Biochemist: The target is the C_GCAxxG_C_C family probable redox protein from Bacillota, and the binder is a nanobody; both chains are numbered sequentially.
Target sequence: MSKHLDIAKEERTNGPANCCQAVILAYADEIGLSREQAMKLGSNFGAGMKCGSVCGAITGGLMVTGMLGKDGNEFRKAMKDSHGGFIDCKDLLKASAEKGEDKKTHCDGLIFDAVKLIED
Starting nanobody: QVQLQESGGGLVQAGGSLRLSCAASGQTSGISEMGWFRQAPGKEREFVALIDLDAGFSYYADSVQGRFTISRDNAETTVYLQMNSLKPEDTAVYYCAAADPNYTTDDGSFNYWGQGTQVTVSS

Co-folded model of the target and the binder:
Amino acid sequence: MSKHLDIAKEERTNGPANCCQAVILAYADEIGLSREQAMKLGSNFGAGMKCGSVCGAITGGLMVTGMLGKDGNEFRKAMKDSHGGFIDCKDLLKASAEKGEDKKTHCDGLIFDAVKLIED
Amino acid sequence: QVQLQESGGGLVQAGGSLRLSCAASGQTSGISEMGWFRQAPGKEREFVALIDLDAGFSYYADSVQGRFTISRDNAETTVYLQMNSLKPEDTAVYYCAAADPNYTTDDGSFNYWGQGTQVTVSS
């Protein structure tokens, strides 16, 4: 299990991080952010930018890949393709609810997949 | 720790309307989503409508989109399902469900469920 995945799991189990914050926190050291800066940066991106739009795990992943110099288009496409062709929180949650899955379980899956995909 | 109580079910003719209510009581402050599932005889329970209590947006199963509206009472943890243009295929037991992210289930399902309320739509 990767260091980044361990951080994301810890933050989702024992802390208040939203989907975006959790992805950023997993990579905060490598992108030069303090915990405080990472939490502030991601604060408005939970629940699909607080309106059901783009998934916070995806926006967080785009921020991290940008800071690491990685291809954000590759990251976004891989997330979309592995999650039913959706990128919006509202669409992803609808698909998850059709399976009977609650929001936390769904969002953790997205977060952990994003963190893994950012790793080479 | 959270109890969900449904009300408003009943018998109605096709084309008619019903409004279901679900009141949550107990330790409700952590509930992040709430809504409705339904189960017809011999079928699996299916998603109907949910509201994200953090962001306030709602989403619906395709089969009810445009006919059903979920809403909430901001003063209390109560959600409503306004069901319009009812069809016989809407006949089911309707269950209120709620999730609190501080409590996990082994299978990722919702934490809290009501006892269900019967909705019967006659043709």
Both the structures and the binding outcomes here are computed estimates based on predicted interfaces, and nothing has been measured. The first step makes two mutations in CDR2: A to E at position 55 and F to V at position 57. How does it fare?

Structural biologist: It is a far poorer predicted binder, so the start remains the current lead. In the lead, A55 packs against the target's K50, and F57 covers the target's C51, G52, K90 and L93. With E55 and V57 the prediction no longer settles on a reliable pose. V is smaller than F and has no ring, so it probably fills that patch less well, though E55 may share the blame.

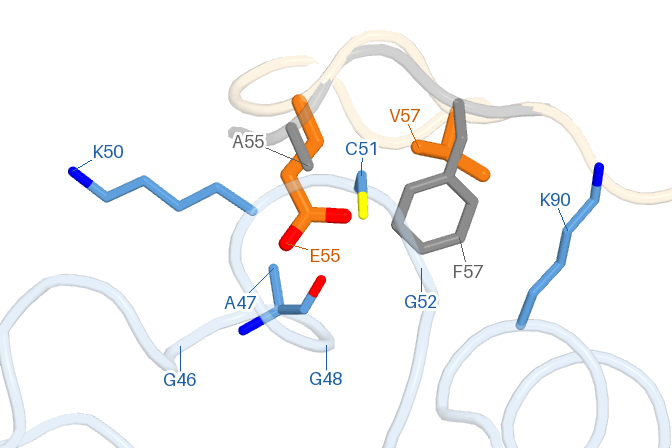
Close-up of A to E at position 55 and F to V at position 57, laid onto the earlier design's pose, with old side chains gray, new ones orange and target residues including K50, C51, G52 and K90 blue. Throughout, dashed lines are the polar contacts of just the one model drawn; the text follows the consensus of the predictions, so the two can differ.

Biochemist: Next, F to Y at position 57 keeps a ring in CDR2, and A to R at position 99 changes CDR3.

Structural biologist: That pair also makes a far poorer predicted binder, and the lead stands. F57 has the same patch to cover, while A99 only grazes the target's D102. The variant's contacts can't be trusted. Y adds a polar hydroxyl to a ring that sits partly on greasy L93, which may not suit it, but R99 changed too, so the cause stays open.

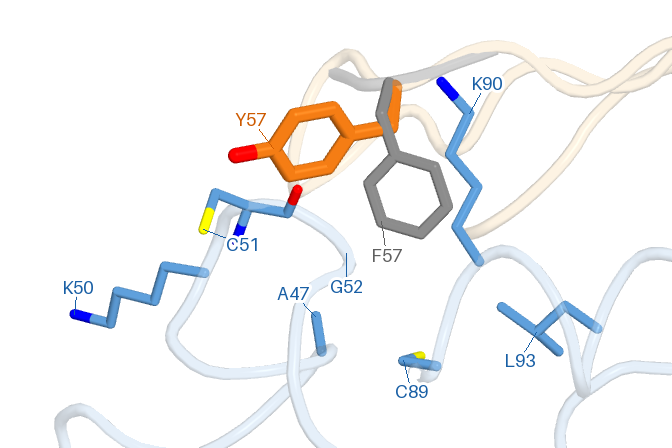
Close-up of F to Y at position 57, laid onto the earlier design's pose, with target residues including C51, G52, K90 and L93.

Biochemist: Suppose Y at position 57 comes instead with D to S at position 54, also in CDR2?

Structural biologist: Again a far poorer predicted binder, and the lead is unchanged. D54 forms a salt bridge with the target's K103. S carries no charge and cannot replace it, which probably hurts. The model gives no dependable interface for this variant, and it cannot separate S54 from Y57.

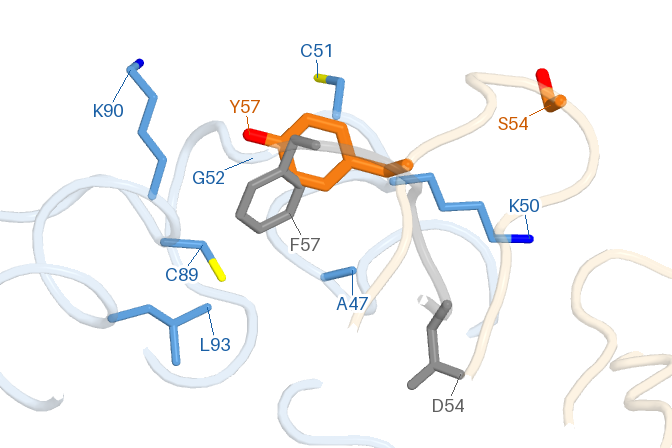
Close-up of F to Y at position 57 and D to S at position 54, with target residues including C51, G52, K90 and L93.

Biochemist: The following step stays in CDR3, with A to H at position 99 and P to Y at position 101.

Structural biologist: This one is a poorer predicted binder, so neither mutation is kept. Yet both residues gain contacts. H99 hydrogen-bonds to the target's D102 and packs on D102 and K104. Y101 hydrogen-bonds to the target's R12 and packs on R12, K103 and K104, where P101 packed on K104 alone. Meanwhile E33, in CDR1, loses its hydrogen bond to the backbone of K103 and its packing there. The new contacts apparently don't repay that loss.

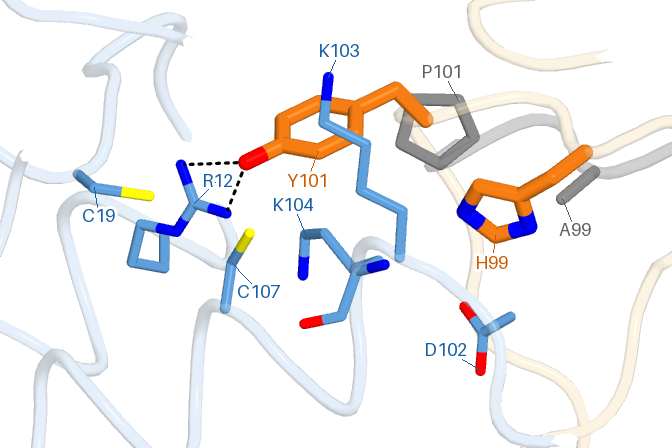
Close-up of P to Y at position 101 and A to H at position 99, with target residues including R12, D102, K103 and K104.

Biochemist: What about two conservative mutations, D to E at position 52 in CDR2 and F to Y at position 110 in CDR3?

Structural biologist: Together they give a poorer predicted binder, and the lead holds. E52 keeps both the salt bridge and the packing that D52 has with the target's K103. Y110 still packs on the target's E101 and D102 but no longer on G100. That is a small change, and the contacts don't really account for the result.

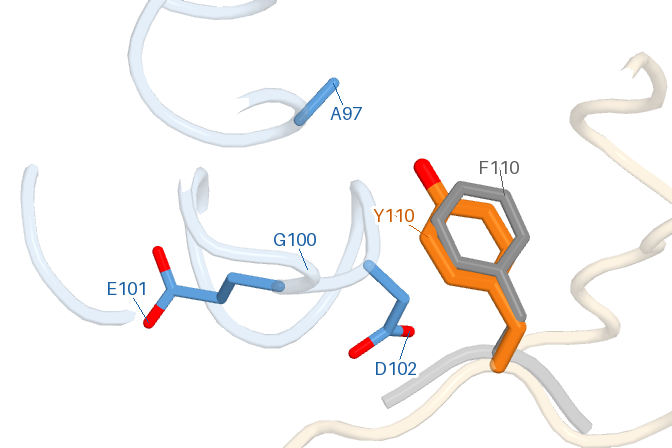
Close-up of F to Y at position 110, with target residues A97, G100, E101 and D102.

Biochemist: Now S to K at position 32 in CDR1, with Y to Q at position 59 in CDR2.

Structural biologist: The result is a far poorer predicted binder, and the lead does not move. S32 lies beside the target's K103, touching it only lightly, so K32 would put two positive charges close together. Y59 packs its ring on the target's K90, L93 and K94, and Q has no ring to offer. Either change could plausibly unsettle the interface, which is no longer predicted with confidence.

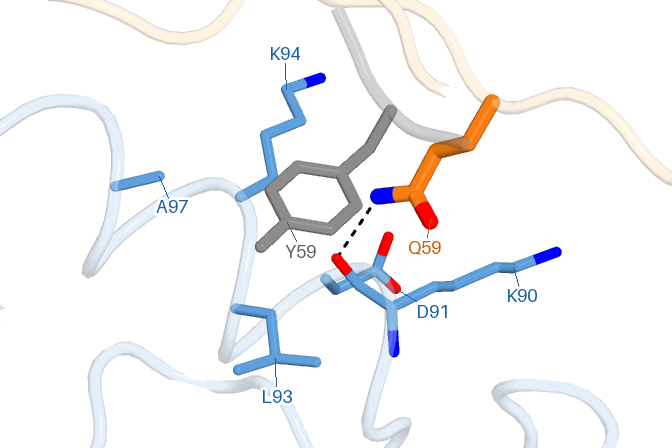
Close-up of Y to Q at position 59, with target residues including K90, L93 and K94.

Biochemist: Then three neighbors in CDR3 change at once: G to H at position 108, S to H at position 109 and F to W at position 110.

Structural biologist: That makes a far poorer predicted binder, and the lead is retained. G108 pairs backbone to backbone with the target's D102, S109 skims G100 and D102, and F110 packs on G100, E101 and D102. All three new side chains are larger, so crowding is a reasonable guess, but the uncertain pose can't say which one matters.

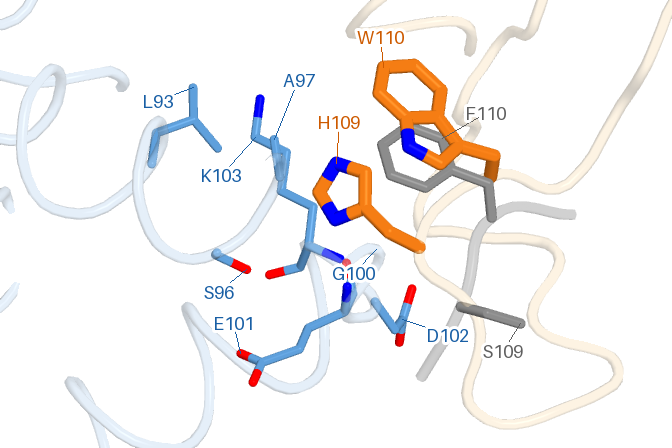
Close-up of S to H at position 109 and F to W at position 110, with target residues including G100, E101 and D102.

Biochemist: Next come I to L at position 31 in CDR1 and A to G at position 55 in CDR2.

Structural biologist: This is a better predicted binder, and it becomes the current lead, carrying L31 and G55 forward. The contacts don't explain why. Position 31 has no lasting contact with the target before or after. At position 55, A's packing on K50 gives way to G's light touches on the target's A47, K50 and C51. Neither mutation can be credited alone.

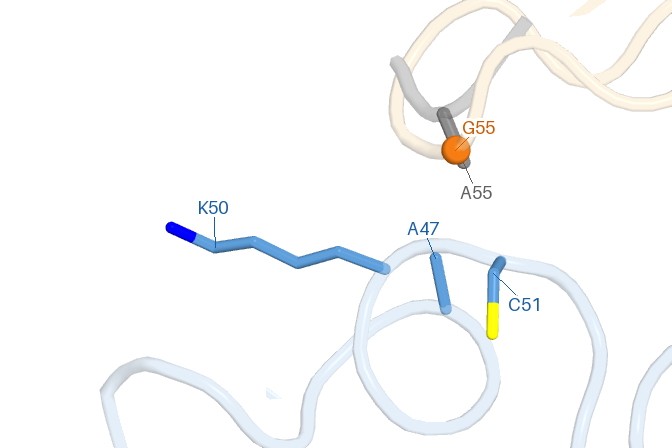
Close-up of A to G at position 55, with target residues A47, K50 and C51.

Biochemist: From that lead, try G to Q at position 55 and F to H at position 110.

Structural biologist: It is a far poorer predicted binder, so G55 and F110 stay. Q55 does pack on the target's K50. H110 packs on D102 and K104, whereas F110 packs on E101 and D102. Elsewhere, E33 loses its hydrogen bond to K103's backbone and D52 loses its packing on K103. The local gains seem to cost contacts around K103.

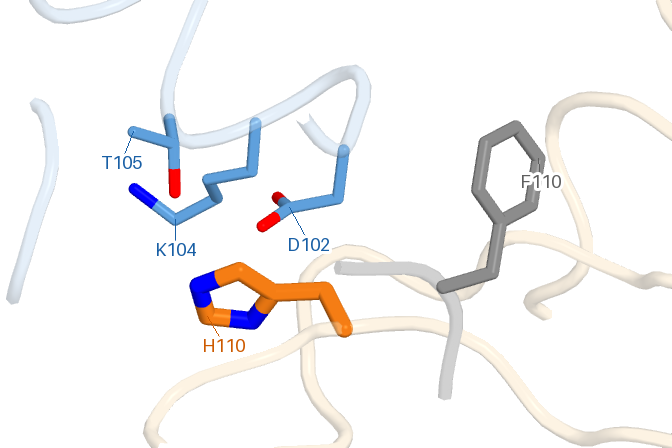
Close-up of F to H at position 110, with the old binder laid onto the new pose and target residues D102, K104 and T105.

Biochemist: Another set of three: S to T at position 32, Y to H at position 59 and F to Y at position 110.

Structural biologist: This too is a far poorer predicted binder, and the lead remains. H59 has a smaller, more polar ring than Y59, perhaps a weaker cover for the target's K90, L93 and K94. T32 and Y110 are milder changes, but no contact in this model is reliable enough to assign blame.

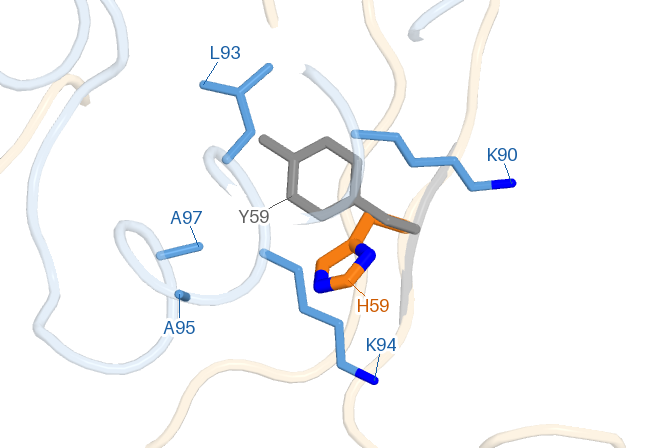
Close-up of Y to H at position 59, laid onto the earlier design's pose, with target residues including K90, L93 and K94.

Biochemist: And S to A at position 58 in CDR2, with F to P at position 110?

Structural biologist: A poorer predicted binder, so the lead is kept. A58 grazes the target's K90 just as S58 does. P110 has no steady contact, whereas F110 packs on E101 and D102; losing the aromatic ring is the likelier problem. E33's hydrogen bond to K103's backbone, D52's packing on K103 and Y59's packing on K90 also go. A new hydrogen bond from D62's backbone to the target's E98 doesn't rescue the design.

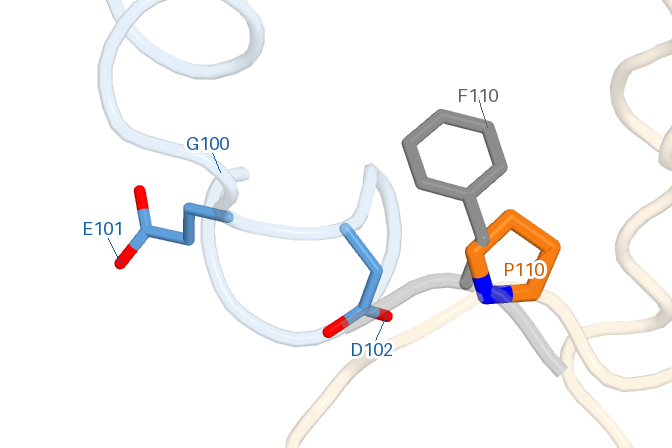
Close-up of F to P at position 110, with target residues G100, E101 and D102.

Biochemist: Three more in CDR3: P to R at position 101, F to Y at position 110 and N to A at position 111.

Structural biologist: This is a better predicted binder and the new current lead, with all three mutations carried forward. R101 only brushes the target's K104, where P101 packed on it. Y110 keeps F110's packing on E101 and D102, and A111 lightly touches D102. T104 gains a hydrogen bond to D102, while S32 packs on K103 and hydrogen-bonds to it through its own backbone. E33 loses its hydrogen bond to K103's backbone, and D52 its packing on K103. The new contacts may outweigh the lost ones, but the three mutations can't be separated.

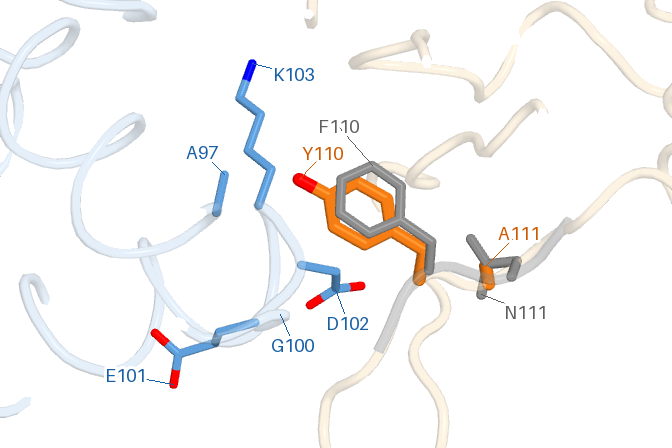
Close-up of F to Y at position 110 and N to A at position 111, with target residues including E101, D102 and K103.

Biochemist: With that as the lead, what do D to E at position 100 and N to L at position 102 do in CDR3?

Structural biologist: They produce a far poorer predicted binder, and the lead is unchanged. D100 lightly touches the target's K104, and N102 touches G15 and K104. E100 preserves the charge, so swapping polar N for greasy L beside a lysine is the more suspect change. That is only an inference, since the predicted pose is unreliable.

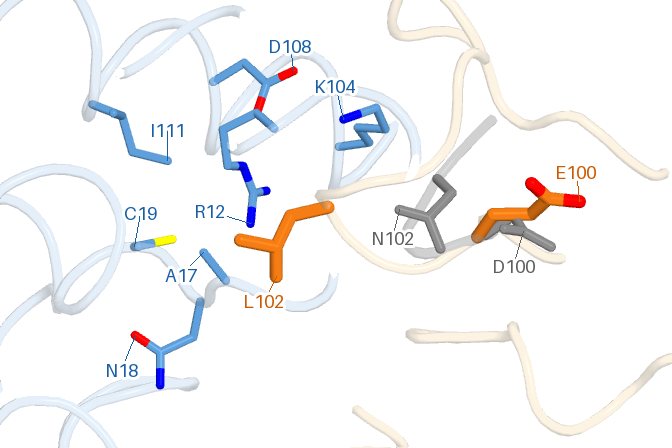
Close-up of N to L at position 102 and D to E at position 100, laid onto the earlier design's pose, with target residues including R12, K104 and D108.

Biochemist: Then S to L at position 58, Y to K at position 59 and Y to Q at position 103, the last in CDR3.

Structural biologist: Taken together, a far poorer predicted binder; none is adopted. K59 would put a positive charge among the target's K90 and K94, where Y59 had laid a neutral ring, so repulsion is likely. S58 barely meets K90, and Y103 only skims D102 and K104. The variant's own contacts are too uncertain to apportion the damage.

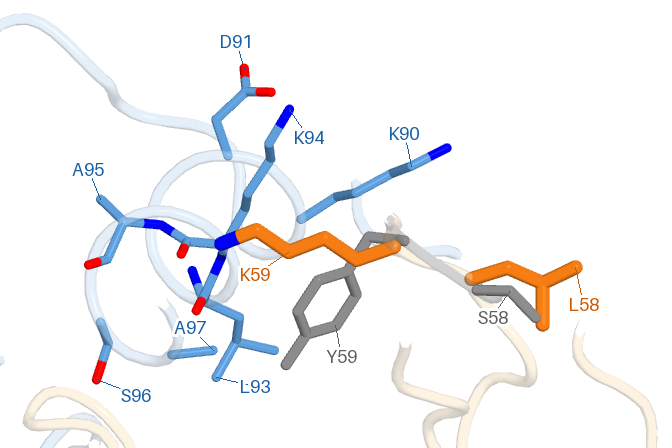
Close-up of Y to K at position 59 and S to L at position 58, laid onto the earlier design's pose, with target residues including K90, L93 and K94.

Biochemist: How about G to K at position 55 and T to L at position 104?

Structural biologist: That is a far poorer predicted binder, and the lead stays put. T104 hydrogen-bonds to the target's D102 and T105, and L has no hydroxyl with which to do so. K55 would also bring a positive charge near the target's K50. Both are plausible faults, and the model finds no trustworthy arrangement.

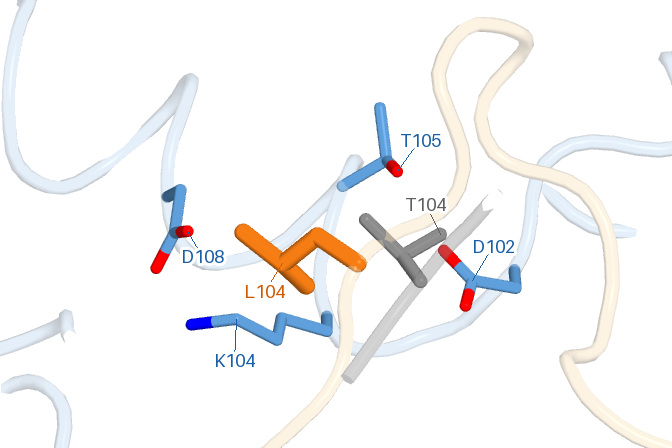
Close-up of T to L at position 104, laid onto the earlier design's pose, with target residues D102, K104, T105 and D108.

Biochemist: Position 104 changes again, T to V, with S to L at position 32 and A to S at position 99.

Structural biologist: Once more, a far poorer predicted binder, and the lead survives. V is close to T in size but lacks the hydroxyl, so lost hydrogen bonding is a fair suspicion. S32 bonds to K103 through its backbone, which L also has, but L's bulkier side chain might still disturb the fit. A99 merely grazes D102 and K103. With no firm pose, the three effects remain tangled.

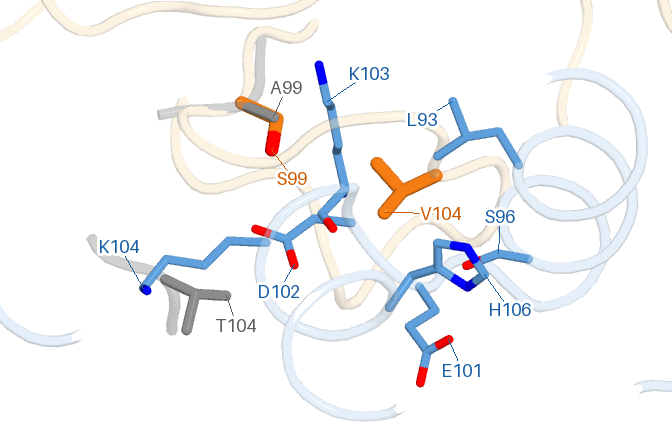
Close-up of T to V at position 104 and A to S at position 99, laid onto the earlier design's pose, with target residues including D102, K103 and K104.

Biochemist: And F to Y at position 57, S to R at position 58 and S to H at position 109?

Structural biologist: A far poorer predicted binder, so the current lead is retained. In it, F57 packs on the target's A47, C51, G52, K90 and L93. R58 would add positive charge near K90, a likely source of repulsion. S109 has only slight contact with G100 and D102. The interface is again poorly defined, so Y57, R58 and H109 remain joint suspects.

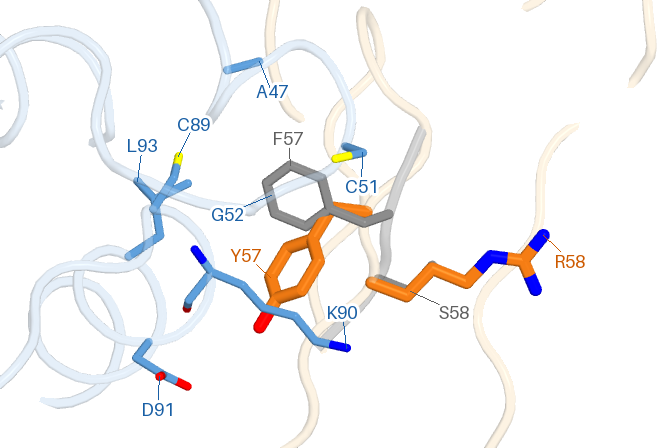
Close-up of F to Y at position 57 and S to R at position 58, laid onto the earlier design's pose, with target residues including C51, G52, K90 and L93.

Biochemist: Which design finishes as the overall best?

Structural biologist: The one carrying L31, G55, R101, Y110 and A111. It is a far better predicted binder than the start, and its interface is predicted with confidence.
Final nanobody: QVQLQESGGGLVQAGGSLRLSCAASGQTSGLSEMGWFRQAPGKEREFVALIDLDGGFSYYADSVQGRFTISRDNAETTVYLQMNSLKPEDTAVYYCAAADRNYTTDDGSYAYWGQGTQVTVSS

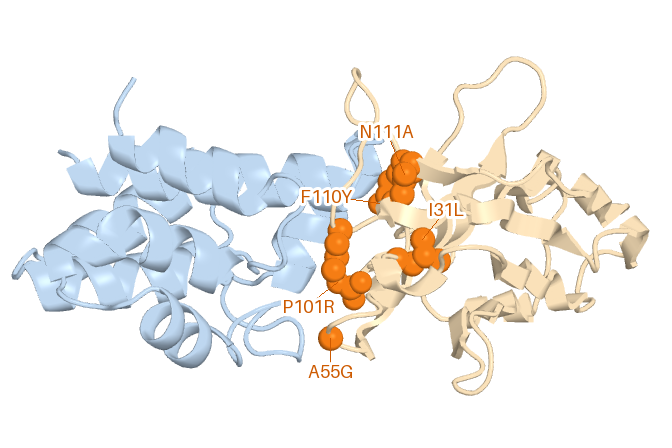
The whole final complex, with the target pale blue, the binder pale orange and the side chains that differ from the start shown as orange spheres.

Biochemist: So what does this target want from a binder?

Structural biologist: The predictions favor acids facing its lysines: D52 and D54 toward K103, and D62 toward K94. E at position 52 keeps the salt bridge, yet its step falls short alongside Y110.

They also favor aromatic cover. F57 sits over C51, G52, K90 and L93, and every step replacing it with Y or V fares far worse, always with other mutations present. Y59 covers K90, L93 and K94; Q, H and K all coincide with large losses. F47 packs on A97 and E98. Position 110 takes F or Y against E101 and D102, though Y's fortunes vary with its companions, while W, H and P appear only in poorer predicted binders.

Around D102, keep T104 for its hydrogen bonds and G108 for its backbone pairing. Small residues look safest at position 55, where G is in the best design and E, Q and K all appear in far poorer ones. S is the best-supported choice at positions 32, 58 and 109.

Be wary of adding positive charge near K50, K90, K94 or K103. It isn't a blanket ban, since R101 sits lightly by K104 in the final design. And because every step combines mutations, these are leanings to test one at a time, not settled rules.